# Side-chain changes in a minibinder against an ELMO domain-containing protein

Target sequence: MSSGERKCPNRYFSENYTSEAHQILLRSNHPKLGYSYAIVGINLTEMAYSLLKSEALKFHLYNFVPGIPTMEHFHQFYCYLVYEFDKFWFEEKPESIMYFNVYREKFHEKIKGLLLDCNVSLTLKI

Starting binder, an 87-residue minibinder: MSAEKAIRFRKKLRSLFKRRKGMSPEEMYLEISYLLTDAYFEALTAKDKKEKKELMKAFRQMVKAVIDFYEKYYPKDEAKAFKLLLN

Folding the sequences together gives this model.
């Protein structure tokens, strides 16, 4: 029986934000504007971890979390990324999934900018 | 060690494929997504350079197996999407 700390972020999202995960899965299957839910999940897991290792997320968490940041805070950041990426993708209306890498990098830069803002909490507000 | 983790991930994937007929396509897709993400996350968080390399190799092998599985049993569009993980 593995600990809850080893739960992958996308399973955490599905278990803790089930309604939102279901709606995002449905939107990802949009015949024209869809994307691969699985691929986005893996890419956003990497993005969240990269930001943590680059100190950007770590610094942000120490500023906003009243105690020692935990794996739970990392998972919540992932949930924010998934929810916001879905909104971002549909707002940008990419011509096809072939542009995923372009929009992923654009989204990544947007998140980096938000992490520098001392007045912005990057958590789901739903 | 890392070889044992890699073997365990690949065995879990094969076991999941064997359960295909008892699962909806959506259930299968989600379970594959979780397992791939779990394997990828283990590789990302490994501190030992040799272990990380071995786990990343296992992840890539799992992705190739998933691509083959989808080409055999499901619409090829998902197989194309999974190929993006091999870049």
């Amino acid at each position: 029986m593995s600990s809850g700390e080893r739960k992958c972020p996308n399973r955490y999202f599905s278990e803790n934000y089930t309604s939102e995960a279901h709606q995002i899965l449905l939107r990802s299957n949009h015949p024209k504007l869809g994307y691969s839910y699985a691929i986005v999940g893996i890419n956003l897991t990497e993005m969240a971890y990269s930001l943590l290792k680059s100190e950007a997320l770590k610094f942000h968490l120490y500023n906003f979390v009243p105690g020692i940041p935990t794996m739970e805070h990392f998972h919540q950041f992932y949930c924010y990324l998934v929810y916001e990426f879905d909104k971002f993708w549909f707002e940008e209306k990419p011509e096809s999934i072939m542009y995923f890498n372009v929009y992923r990098e654009k989204f990544h830069e947007k998140i980096k900018g938000l992490l520098l803002d001392c007045n912005v909490s990057l958590t789901l507000k739903i | 060690m890392s070889a044992e983790k890699a073997i365990r991930f690949r065995k879990k994937l094969r076991s999941l494929f064997k359960r295909r007929k008892g699962m909806s396509p959506e259930e299968m897709y989600l379970e594959i997504s979780y397992l791939l993400t779990d394997a990828y996350f283990e590789a990302l968080t490994a501190k030992d350079k040799k272990e990380k390399k071995e786990l990343m190799k296992a992840f890539r092998q799992m992705v190739k197996a998933v691509i083959d599985f989808y080409e055999k049993y499901y619409p090829k569009d998902e197989a194309k999407a999974f190929k993006l993980l091999l870049n």

The site on the ELMO domain-containing protein ran from a polar patch around Asn10, Arg11 and Ser14, past Tyr37, Ala38, Ile39 and Ile42, to Thr45, Tyr49 and Phe74. The binder met it mainly through helix 2, supported by helices 3 and 4. All structures and binding effects were computed rather than measured. Each trial was compared with the parent sequence, the best design up to that point.

## E26R, L36G and F59T

The E26R/L36G/F59T variant behaved as a severely compromised binder in the prediction, with no reliable bound pose. Binder Glu26 had rested against target Leu25, while binder Leu36 and Phe59 had bordered target Ile42. Lost hydrophobic bulk, a helix-weakening glycine or the charge reversal could each have contributed.

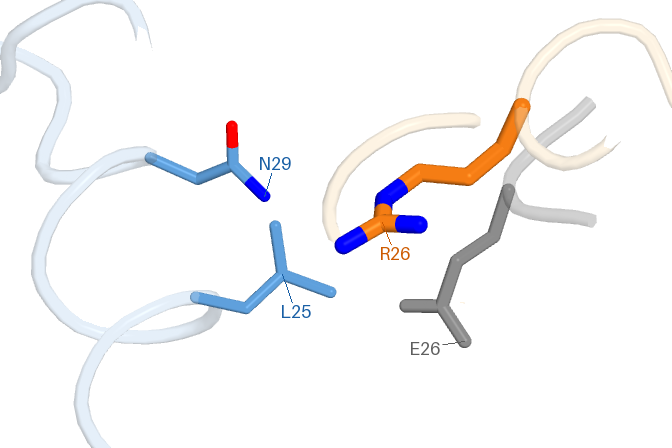
E26R, overlaid on the earlier pose near target Leu25 and Asn29, with the old side chain gray, the new one orange and target residues blue. Dashes in these pictures mark polar contacts in a single prediction; some don't hold up in repeat predictions, and the text doesn't count them.

## E78D

Taken on its own, E78D appeared binding-neutral in the model. Binder Glu78 had only grazed target Ser36, so the shorter aspartate, which made no lasting contact, gave up little.

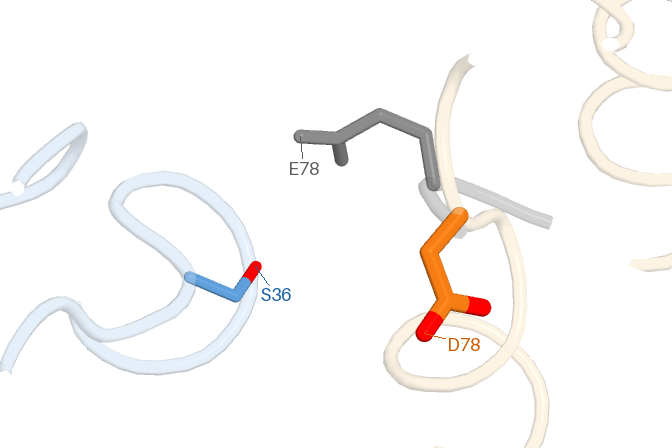
E78D beside target Ser36.

## F82V

As for F82V, predicted binding ended up much worse, and no dependable pose emerged. Phe82, in binder helix 4, had covered target Ala38. Valine is smaller and less suited to helices, so it may have undermined either the interface or the binder's own packing.

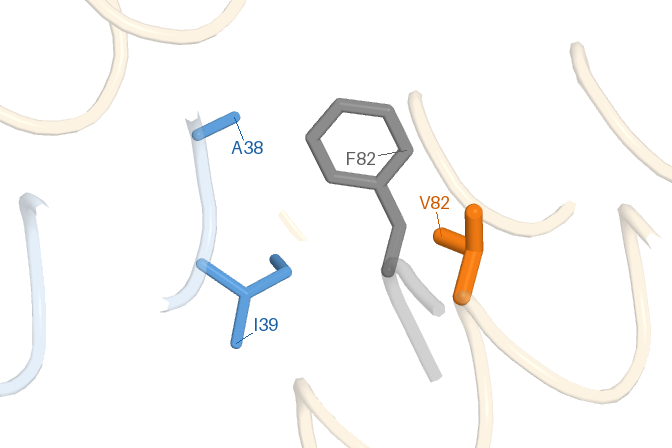
F82V near target Ala38 and Ile39.

## Y40F

All told, the Y40F variant was predicted to bind more strongly, and it became the parent sequence. Binder Phe40 still lay against target Ile42 and Glu46 but lacked tyrosine's hydrogen bond to Glu46. Burying a hydroxyl means stripping away its water, and that bond perhaps did not repay the cost.

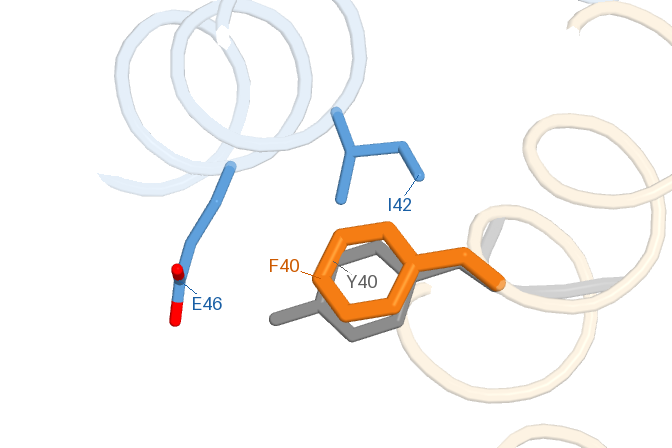
Y40F with target Ile42 and Glu46.

## Y34N, T37A and E78K

Introducing Y34N, T37A and E78K increased predicted affinity, and all three were carried forward. Binder Asn34 kept the hydrogen bond to target Ser14 with less bulk, Ala37 touched target Asn10 without threonine's hydrogen bond, and Lys78 formed a new one to target Asn29. Binder Asp38 also gained a salt bridge to target Arg11, though Ser33 lost its bond to target Asn10. No single change could be credited.

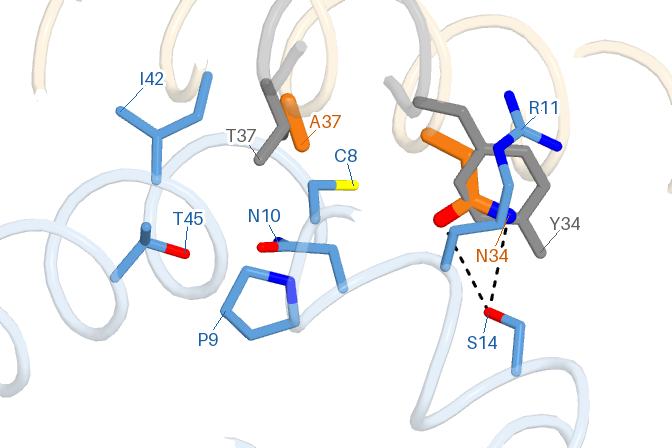
Y34N and T37A near target Cys8, Asn10, Arg11 and Ser14.

## T45I, A81Y and L84M

With T45I, A81Y and L84M, the predicted binding verdict was steady, so the parent sequence stayed. Binder Ile45 added target Arg6 to its contact with Tyr49, while binder Tyr81 and Met84 reached target Ile97. These extra contacts brought no evident gain.

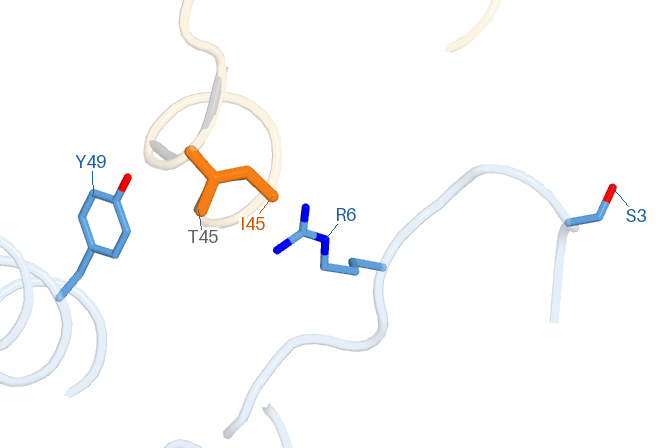
T45I with target Ser3, Arg6 and Tyr49.

## Y29E

Variant Y29E was modelled as equivalent to the parent sequence and was not kept. Binder Tyr29 had hydrogen-bonded to target Ser36 and the backbone of Tyr37 and Ala38. Glutamate instead bonded to target Asn29 while still touching Leu25, apparently an even trade.

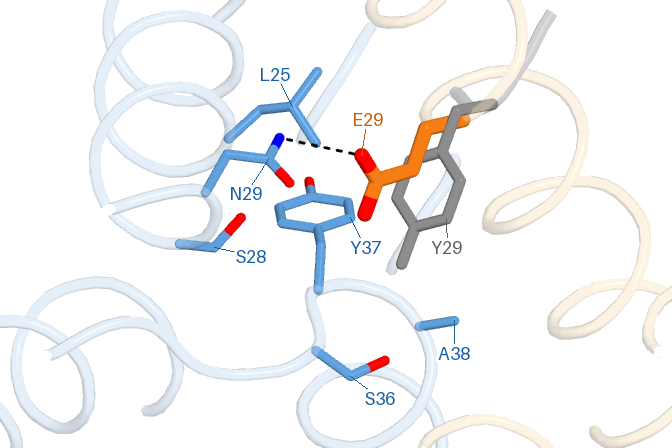
Y29E among target Leu25, Asn29, Ser36, Tyr37 and Ala38.

## S33D, L44F and L85I

Taken together, S33D, L44F and L85I appeared to disfavor binding strongly in the model. Binder Asp33 bonded to the backbone of target Ala38, while binder Tyr29 lost its bonds there and to Ser36. Binder Phe44 lost contact with target Thr45, and Ile85 with target Ile42. Partly burying aspartate's charge may have been costly, but its effect was not isolated.

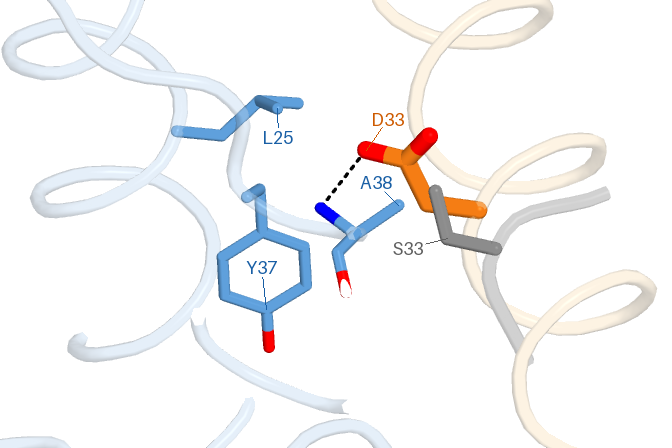
S33D near target Leu25, Tyr37 and Ala38.

## E31Q, K78Q and L84M

After E31Q, K78Q and L84M, the binder was expected to bind about as well as before, and the parent sequence stayed. Binder Gln31 gave up the salt bridge to target Arg11, Gln78 lost the hydrogen bond to target Asn29, and Met84 still touched target Ile39. Neither polar link seemed essential.

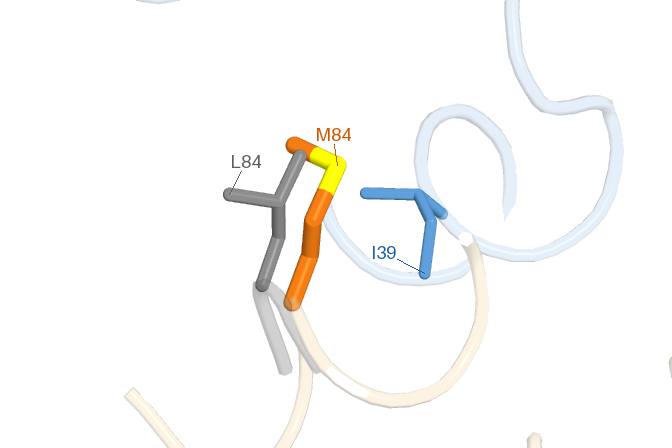
L84M beside target Ile39.

## F41W

Overall, the F41W variant was predicted to bind no differently and was set aside. Binder Trp41 kept target Cys8, Pro9, Thr45 and Phe74, gaining Tyr49 but losing Arg6, Lys7 and Met71. This largely nonpolar pocket seemed to accept either aromatic side chain.

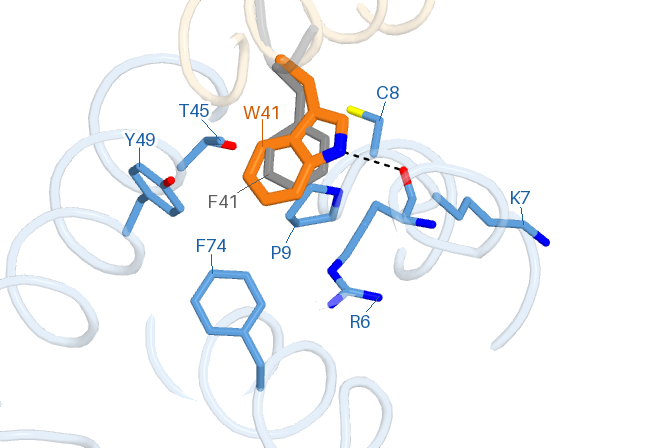
F41W among target Cys8, Pro9, Thr45, Tyr49 and Phe74.

## Y29E, F41W and F59Y

Introducing Y29E, F41W and F59Y together raised predicted affinity, giving a new parent sequence. Binder Glu29 again bonded to target Asn29, Trp41 now donated a hydrogen bond to the backbone of target Arg6, and Tyr59 stayed against target Ile42. Binder Leu84 reached target Ile97, while Glu31 lost its salt bridge to target Arg11. Since Y29E and F41W had each been neutral alone, the gain presumably came from F59Y or from the combination.

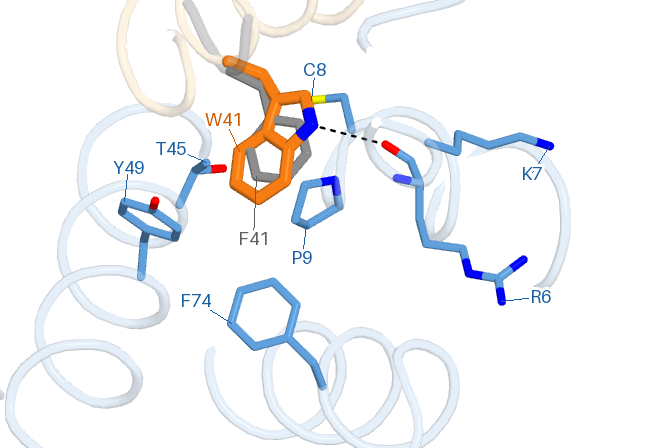
F41W with target Arg6, Cys8, Pro9, Thr45, Tyr49 and Phe74.

## E26V, A37N and W41L

For E26V, A37N and W41L, the predicted binding verdict was sharply worse. Binder Val26 touched target Leu25, and Asn37 bonded to target Thr45 and the Gly41 backbone. Binder Leu41, however, kept only target Cys8 from tryptophan's pocket. Emptying that pocket was a plausible cause, although burying the polar Asn37 may also have hurt.

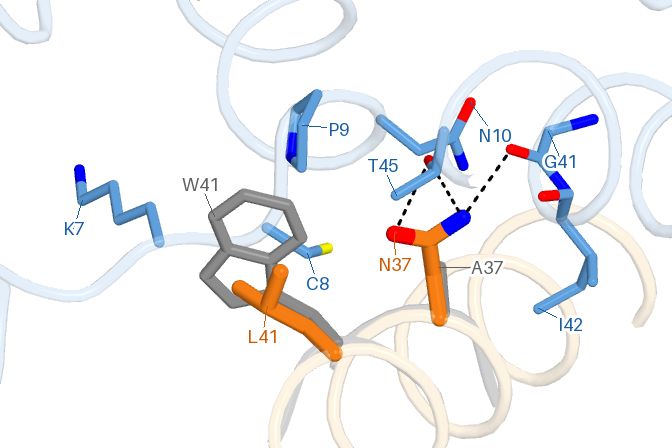
W41L and A37N near target Cys8, Pro9, Asn10, Gly41 and Thr45.

## F82L

Variant F82L matched the parent sequence in predicted binding and was not adopted. Binder Leu82 only brushed target Ser36, Ala38 and Ile39, so close contact with Ala38 seemed dispensable. Leucine is larger and more helix-friendly than valine, which may explain why it was tolerated here while valine, in an earlier parent sequence, was not.

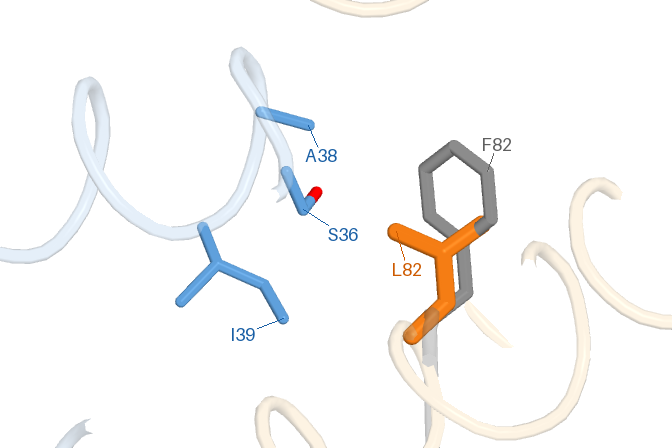
F82L near target Ser36, Ala38 and Ile39.

## S33T, T45I and V66A

As a set, S33T, T45I and V66A appeared neutral for predicted binding and were dropped. Binder Thr33 kept target Tyr37 and Ala38, Ile45 kept target Tyr49, and position 66 remained off the interface.

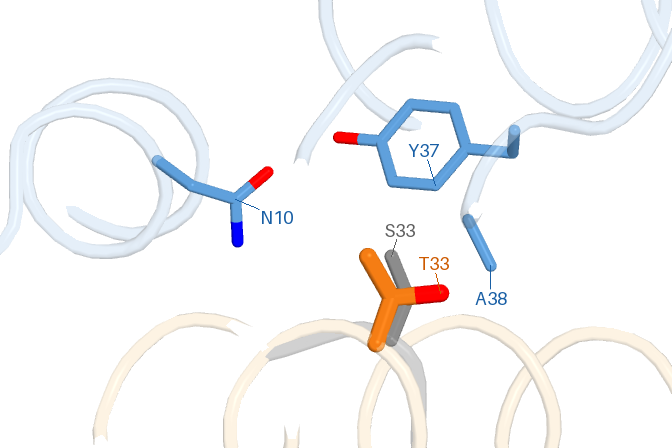
S33T with target Asn10, Tyr37 and Ala38.

## S33V, L44Y and T45I

With S33V, L44Y and T45I, modelled binding ended up much as before, leaving the parent sequence in place. Binder Val33 kept serine's neighbors, suggesting that no hydroxyl was needed. Binder Tyr44 and Ile45 both touched target Tyr49, and Tyr44 also reached Glu46. A ring was thus acceptable at 44, a hint that L44F alone had not caused the earlier drop.

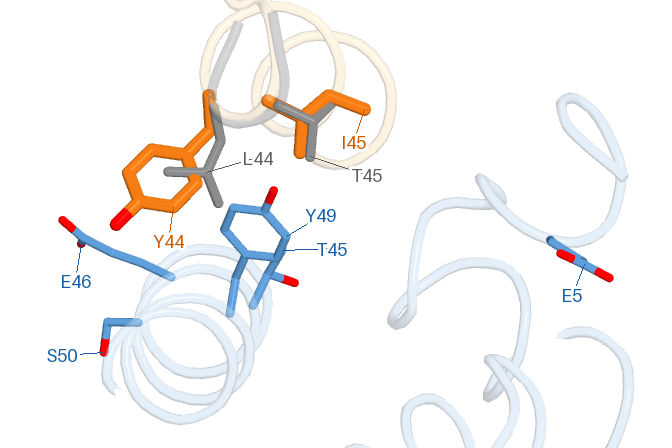
L44Y and T45I near target Thr45, Glu46 and Tyr49.

## S2A, K5L and A81E

All told, the S2A/K5L/A81E variant bound no differently in the prediction and was not retained. Positions 2 and 5, in binder helix 1, made no persistent target contact. Binder Glu81 settled against target Ser36, probably at a rim where its charge could stay solvated.

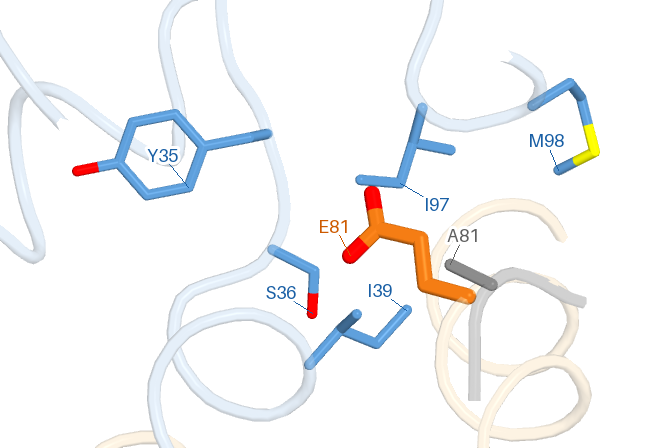
A81E near target Ser36, Ile39, Ile97 and Met98.

## E29Q, A37I and F82L

Introducing E29Q, A37I and F82L left predicted affinity essentially unchanged, and the parent sequence stood. Binder Gln29 preserved the hydrogen bond to target Asn29 without a charge, while Leu82 again made only glancing contact. Binder Ile37 kept target Asn10 and added Gly41, suggesting room for more than alanine.

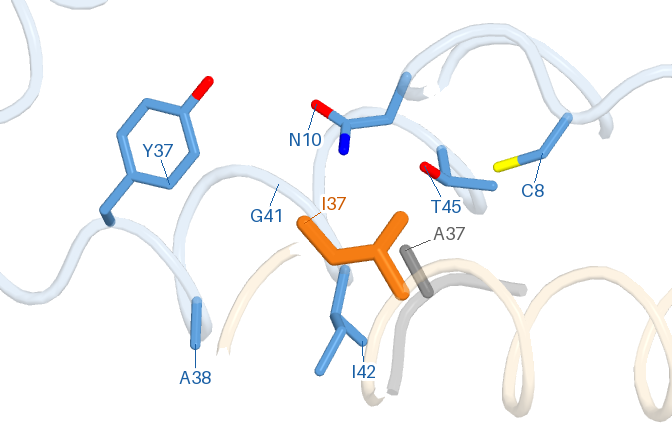
A37I near target Asn10, Gly41 and Ile42.

## The resulting design

The best design carried Y29E, Y34N, T37A, Y40F, F41W, F59Y and E78K. It was predicted to bind far better than the starting binder, with a confidently modelled interface.

Final sequence: MSAEKAIRFRKKLRSLFKRRKGMSPEEMELEISNLLADAFWEALTAKDKKEKKELMKAYRQMVKAVIDFYEKYYPKDKAKAFKLLLN

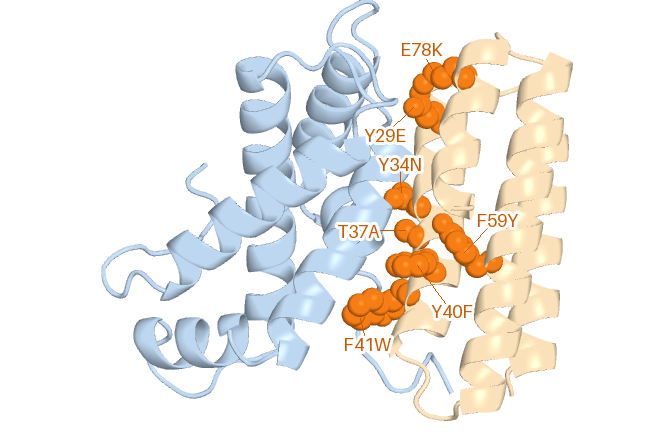
The final complex, with the target pale blue, the binder pale orange and side chains that differ from the start as orange spheres.

## What the predictions favor at this site

The predictions favored an aromatic core on binder helix 2: phenylalanine rather than tyrosine at 40, against target Ile42 and Glu46, and tryptophan or phenylalanine at 41, by target Pro9, Thr45 and Phe74. Binder Tyr59 and Leu85 completed the cover over target Ile42, and position 82 suited phenylalanine or leucine. Small uncharged residues fitted at 33, and alanine or isoleucine at 37.

At the polar edges, binder Asn34 paired with target Ser14, Asp38 with target Arg11, and glutamate or glutamine at 29 with target Asn29. Binder positions 44, 45, 78, 81 and 84 were permissive, but extra bulk there brought no predicted gain.

The clearest change to avoid was valine at 82. Leucine at 41, aspartate at 33, asparagine at 37, glycine at 36, threonine at 59 and isoleucine at 85 also warrant caution, though each was seen only alongside other changes in variants predicted to bind far worse.